Interviewer: A glutamate on a strand, with methionines close by, marks this site on the lipoyl-binding domain of Arabidopsis thaliana dihydrolipoyllysine-residue acetyltransferase component 2, from the mitochondrial pyruvate dehydrogenase complex.

The target is: HQEIGMPSLSPTMTEGNIARWLKKEGDKVAPGEVLCEVETDKATVEMECMEEGFLAKIVKEEGAKEIQVGEVIAITV

The 76-residue minibinder starts as: SNGRPVAELSPAEKARLEELREQGRRLAEDPDLPPLGRGRMRRALEEYGDDLDMLEIFVYRAEQIRAILIARAAAQ

Co-folded model of the target and the binder:
Amino acid sequence: HQEIGMPSLSPTMTEGNIARWLKKEGDKVAPGEVLCEVETDKATVEMECMEEGFLAKIVKEEGAKEIQVGEVIAITV
Amino acid sequence: SNGRPVAELSPAEKARLEELREQGRRLAEDPDLPPLGRGRMRRALEEYGDDLDMLEIFVYRAEQIRAILIARAAAQ
Repeated sequence: HQEIGMPSLSPTMTEGNIARWLKKEGDKVAPGEVLCEVETDKATVEMECMEEGFLAKIVKEEGAKEIQVGEVIAITV
Repeated sequence: SNGRPVAELSPAEKARLEELREQGRRLAEDPDLPPLGRGRMRRALEEYGDDLDMLEIFVYRAEQIRAILIARAAAQ
């Protein structure tokens, strides 16, 4: 399995909030597909998947706040 | 982002915006990105081509993804 961490979505980002998940546990995922929307201090930004496989677990649920860059937010298989 | 009008950008910010547009155009056709990622960059240029903050976010993320995928391919 792979752990997906909160990515840096802009050069100055240190943390973000999960505004909405667009995928559910069990869904197929592929590179370029949007997994969730992340609120940053500048904008709400779509977070693309880089993995191919299935979304096995959402670790940081919709509405989770102040997630540091690098914190695990989801697991894929 | 706040999407400031181009007329309100400093000369340095205008130059940066044009650099981001050029980078975005290259990324929109870059074979090292997934087809969906190229499409996403293309749409970002159409929708946010005058928005410095948003275009920086899209270009930054696309370059980051590209770099990781190149590294994965090199490791095989």

Designer: Every structure and binding outcome here comes from computational prediction, not measurement.

Interviewer: What does R61H, in the binder's third helix, do?

Designer: It is expected to give a weaker binder. Arg61 rests against the target's Pro7 and Leu9 and hydrogen-bonds to the backbone of that glutamate, Glu48. The histidine design cannot be placed reliably, so its contacts offer no explanation.

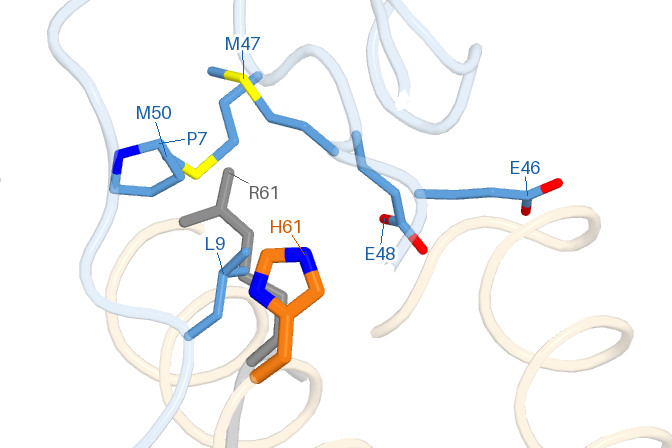
R61H, old side chain gray and new orange, with target residues including Pro7, Leu9 and Glu48 in blue. The close-ups each come from a single predicted structure, whose polar contacts are dashed; the discussion ignores those that don't recur across predictions.

Interviewer: And G37R, in the second helix?

Designer: Predicted binding is about the same. Glycine only grazes the target, whereas arginine forms a salt bridge with its Glu48 and a hydrogen bond to its Cys49 backbone. Losses elsewhere, including binder Arg40's bridge to target Glu46, may cancel the gain. The parent stays.

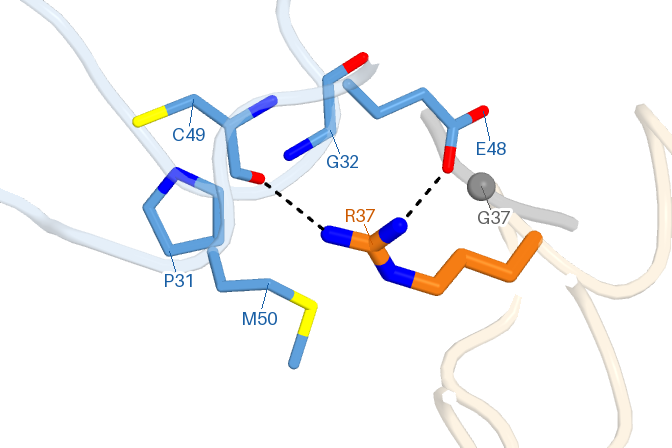
G37R near target Gly32, Glu48 and Cys49.

Interviewer: What about R61Y?

Designer: This design is expected to be a stronger binder and becomes the parent. Tyrosine keeps arginine's contacts and adds target Met47, although binder Ile57 eases off target Val45. An aromatic ring probably suits this nonpolar patch better than a flexible, charged chain.

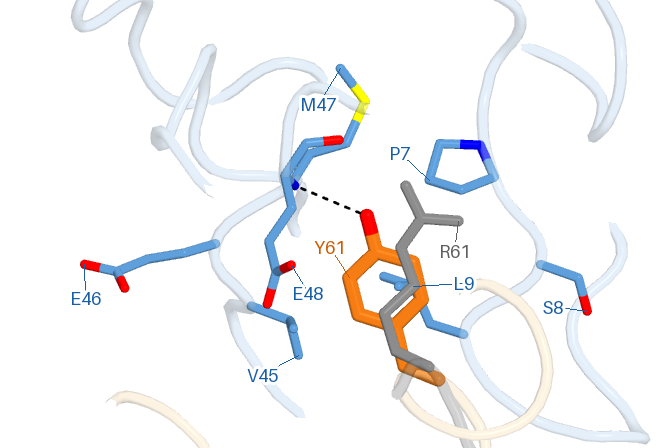
R61Y among target Pro7, Leu9, Met47 and Glu48.

Interviewer: How does G37H fare?

Designer: A much weaker binder is expected. Glycine lies close to target Gly32 and Glu48, and with histidine no dependable arrangement emerges. Perhaps a rigid ring cannot fit where arginine can bend away.

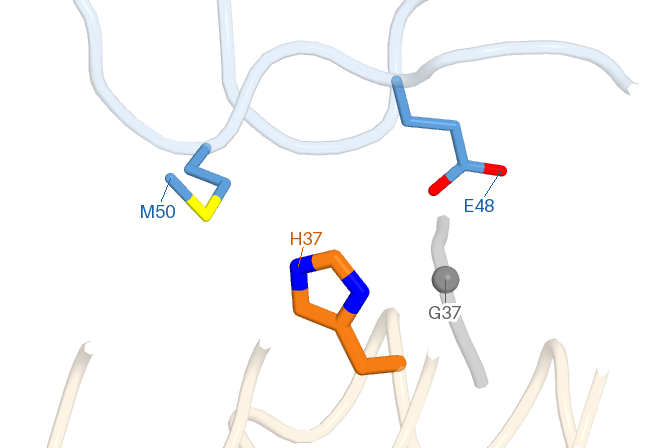
G37H beside target Glu48 and Met50.

Interviewer: And I68E, in the third helix?

Designer: That is expected to be a stronger binder, and the mutation carries forward. Both side chains lean on target Met50, so the contacts don't explain the gain.

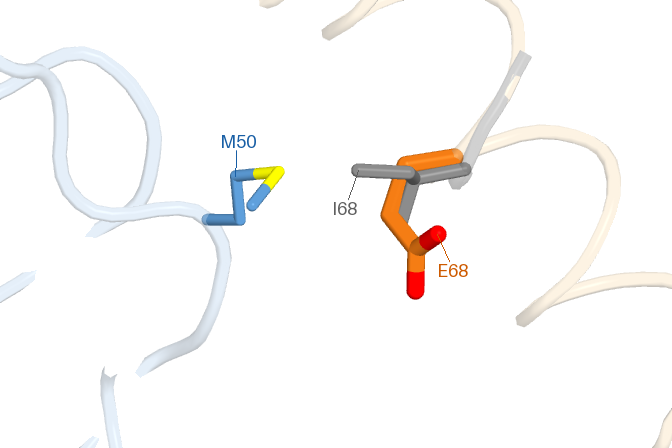
I68E beside target Met50.

Interviewer: What happens with I57P, in the same helix?

Designer: It is expected to be a far weaker binder. Isoleucine skims target Leu9, Lys42, Ala43 and Val45, while proline settles against Val45. The likely cost is to the helix itself, since proline lacks the amide hydrogen used in helical hydrogen bonds.

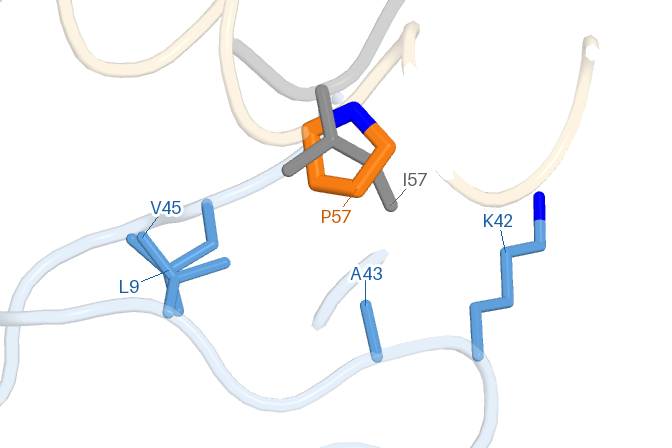
I57P near target Leu9, Lys42, Ala43 and Val45.

Interviewer: And A7S, in a binder loop?

Designer: No real change in binding is expected. Neither residue keeps steady contact with the target, and alanine stays.

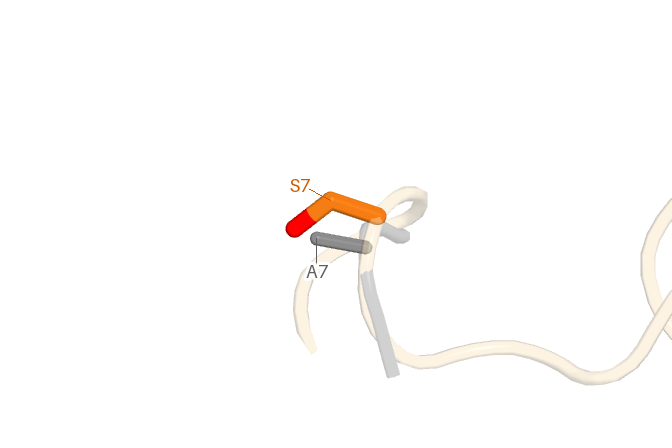
A7S, with no target residue near enough to draw.

Interviewer: What does Y61K do?

Designer: The prediction is a much weaker binder. On the target, the parent's tyrosine covers Pro7, Leu9, Met47 and now Val45. Lysine gives up Pro7 and Met47 and shifts the backbone hydrogen bond from Glu48 to Glu46. Its new salt bridge with Glu48 apparently cannot replace the ring.

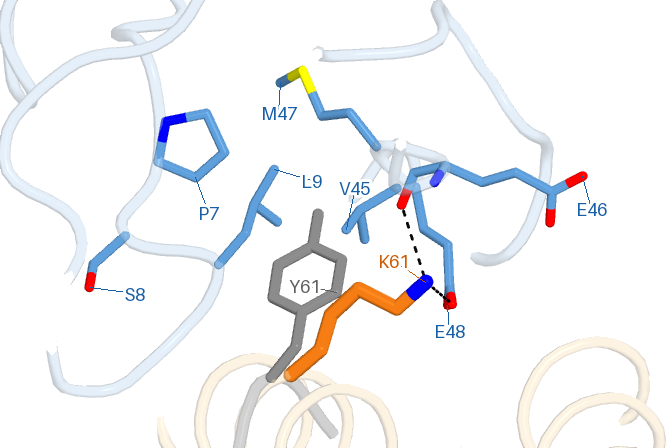
Y61K among target Pro7, Leu9, Glu46, Met47 and Glu48.

Interviewer: And Y61H?

Designer: It too is expected to be far weaker. Of tyrosine's target partners, histidine retains only Leu9, and it hydrogen-bonds to the Glu46 backbone instead. This smaller, more polar ring seems unable to span the patch.

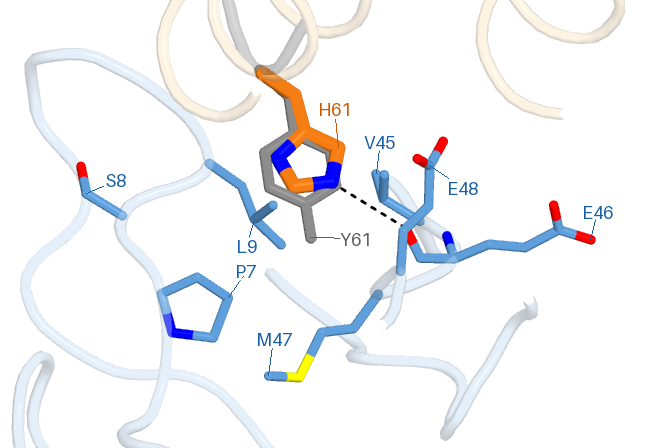
Y61H with target Leu9, Val45, Glu46 and Met47.

Interviewer: How about G37S/F58L, across the second and third helices?

Designer: The pair is expected to make a stronger binder, which becomes the parent. Ser37 adds a hydrogen bond to target Glu48, and Leu58 brushes target Val45 where phenylalanine had no lasting contact. Binder Tyr60 lets go of target Ser8. The serine's bond may help, but neither mutation can be credited alone.

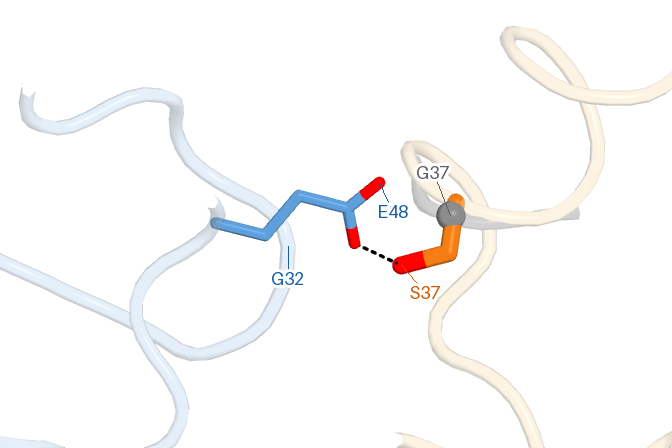
G37S near target Gly32 and Glu48.

Interviewer: And R40N/I65W, in those same helices?

Designer: A much weaker binder is expected. Asn40 hydrogen-bonds to target Gly32 and Glu48 but forfeits arginine's salt bridges with Glu46 and Glu48. Trp65 adds target Cys49 to isoleucine's partners, Glu48 and Met50, while binder Tyr61 loses target Val45. Lost charge, added bulk or both could be responsible.

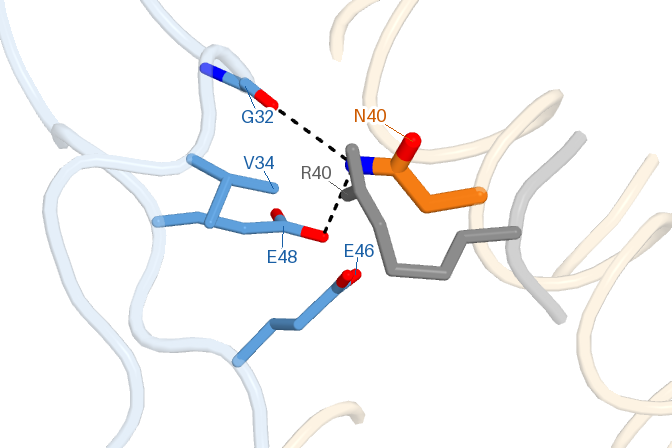
R40N near target Gly32, Glu46 and Glu48.

Interviewer: What about Y61R, which restores the starting residue?

Designer: That is expected to be a far weaker binder than the parent. Arginine holds the target's Pro7, Leu9 and Glu48 backbone but loses its Val45 and Met47. Contacts regained by binder Ile57 and Gln64 seem not to compensate, which again suggests that tyrosine's broad packing matters.

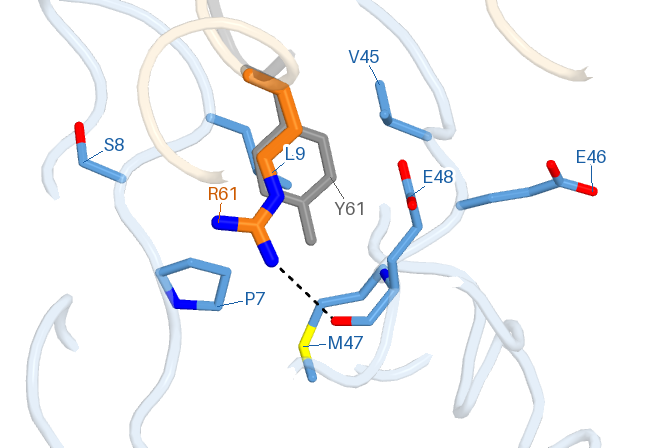
Y61R among target Pro7, Leu9, Val45 and Met47.

Interviewer: What comes of Y60I/L69A, both in the third helix?

Designer: Predicted binding is much weaker. Tyr60 lies along target Leu9, Ser10 and Pro11, whereas isoleucine reaches only Pro11. Ala69 loses leucine's contact with target Met50. Both mutations remove packing, so either may contribute.

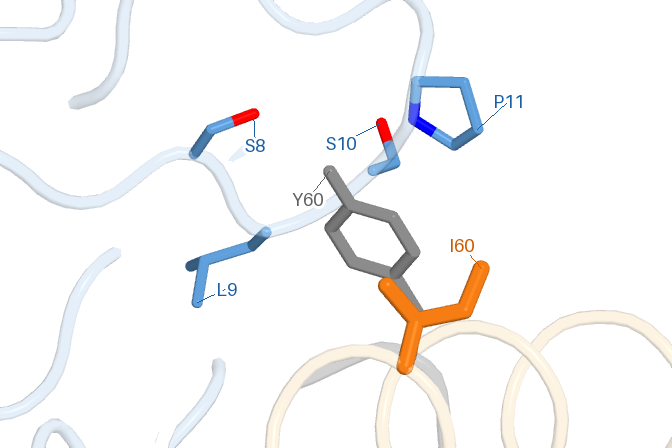
Y60I beside target Ser8, Leu9, Ser10 and Pro11.

Interviewer: And Y60F?

Designer: It is expected to bind about as well as the parent, which stays. Phenylalanine covers the same target residues, suggesting that the hydroxyl is dispensable here.

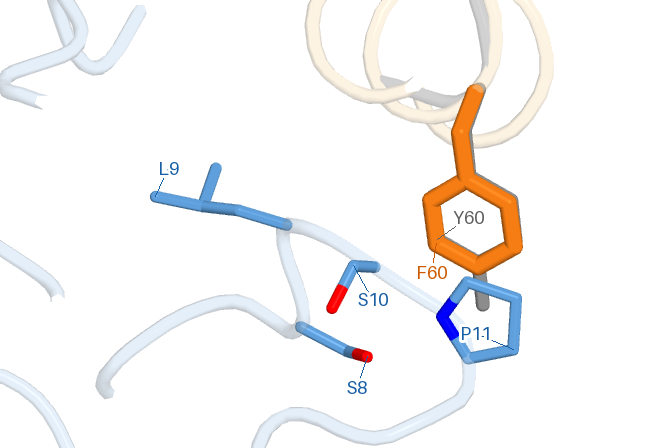
Y60F alongside target Ser8 through Pro11.

Interviewer: How does S37R/R72V fare, in the second and third helices?

Designer: This is expected to be a much weaker binder. Arg37 trades serine's hydrogen bond for a salt bridge with target Glu48 and also reaches the Cys49 backbone, while binder Pro34 and Leu36 lose contacts on the target's Pro31 to Glu33 loop. Val72 gives up a salt bridge to target Glu51 and a hydrogen bond to the Met50 backbone. The earlier neutral G37R hints that R72V is costly, but here a serine is lost too, so the cause remains uncertain.

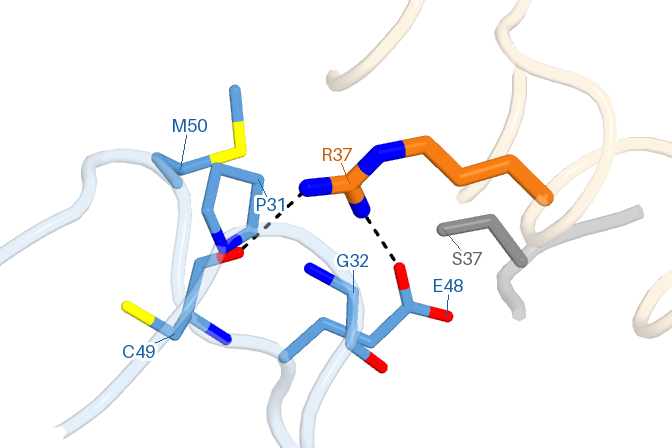
S37R near target Pro31, Gly32, Glu48 and Cys49.

Interviewer: And R72K?

Designer: Expected binding is essentially unchanged, and arginine stays. Lysine keeps the bridge to target Glu51 without the Met50 backbone bond, so the charge is probably what counts.

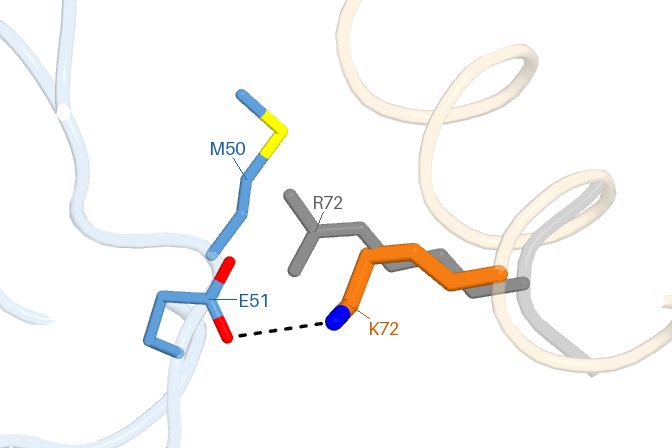
R72K beside target Met50 and Glu51.

Interviewer: Which design comes out best overall?

Designer: The one carrying G37S/F58L/R61Y/I68E. It is expected to be a much stronger binder than the start, and its interface is modelled with confidence.

Its sequence is: SNGRPVAELSPAEKARLEELREQGRRLAEDPDLPPLSRGRMRRALEEYGDDLDMLEILVYYAEQIRAELIARAAAQ

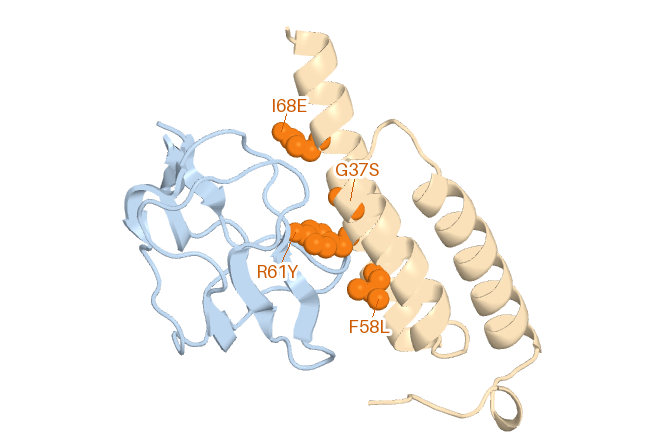
The final complex, target pale blue and binder pale orange, with side chains that differ from the start as orange spheres.

Interviewer: So what does this target want from a binder?

Designer: The predictions favor aromatic packing flanked by positive charge. Binder position 61 does best with tyrosine, covering target Pro7, Leu9, Val45 and Met47 while bonding to the Glu48 backbone. Position 60 accepts tyrosine or phenylalanine against the target's Leu9 to Pro11 loop. Position 72 takes arginine or lysine opposite target Glu51, and 68 prefers glutamate to isoleucine.

Less certainly, since the evidence comes from paired mutations, they favor binder Arg40 facing target Glu46 and Glu48, Ser37 together with Leu58, and Ile65 and Leu69 around target Met50. They argue against histidine, lysine or arginine at binder position 61, histidine at 37, and proline in the helix at 57.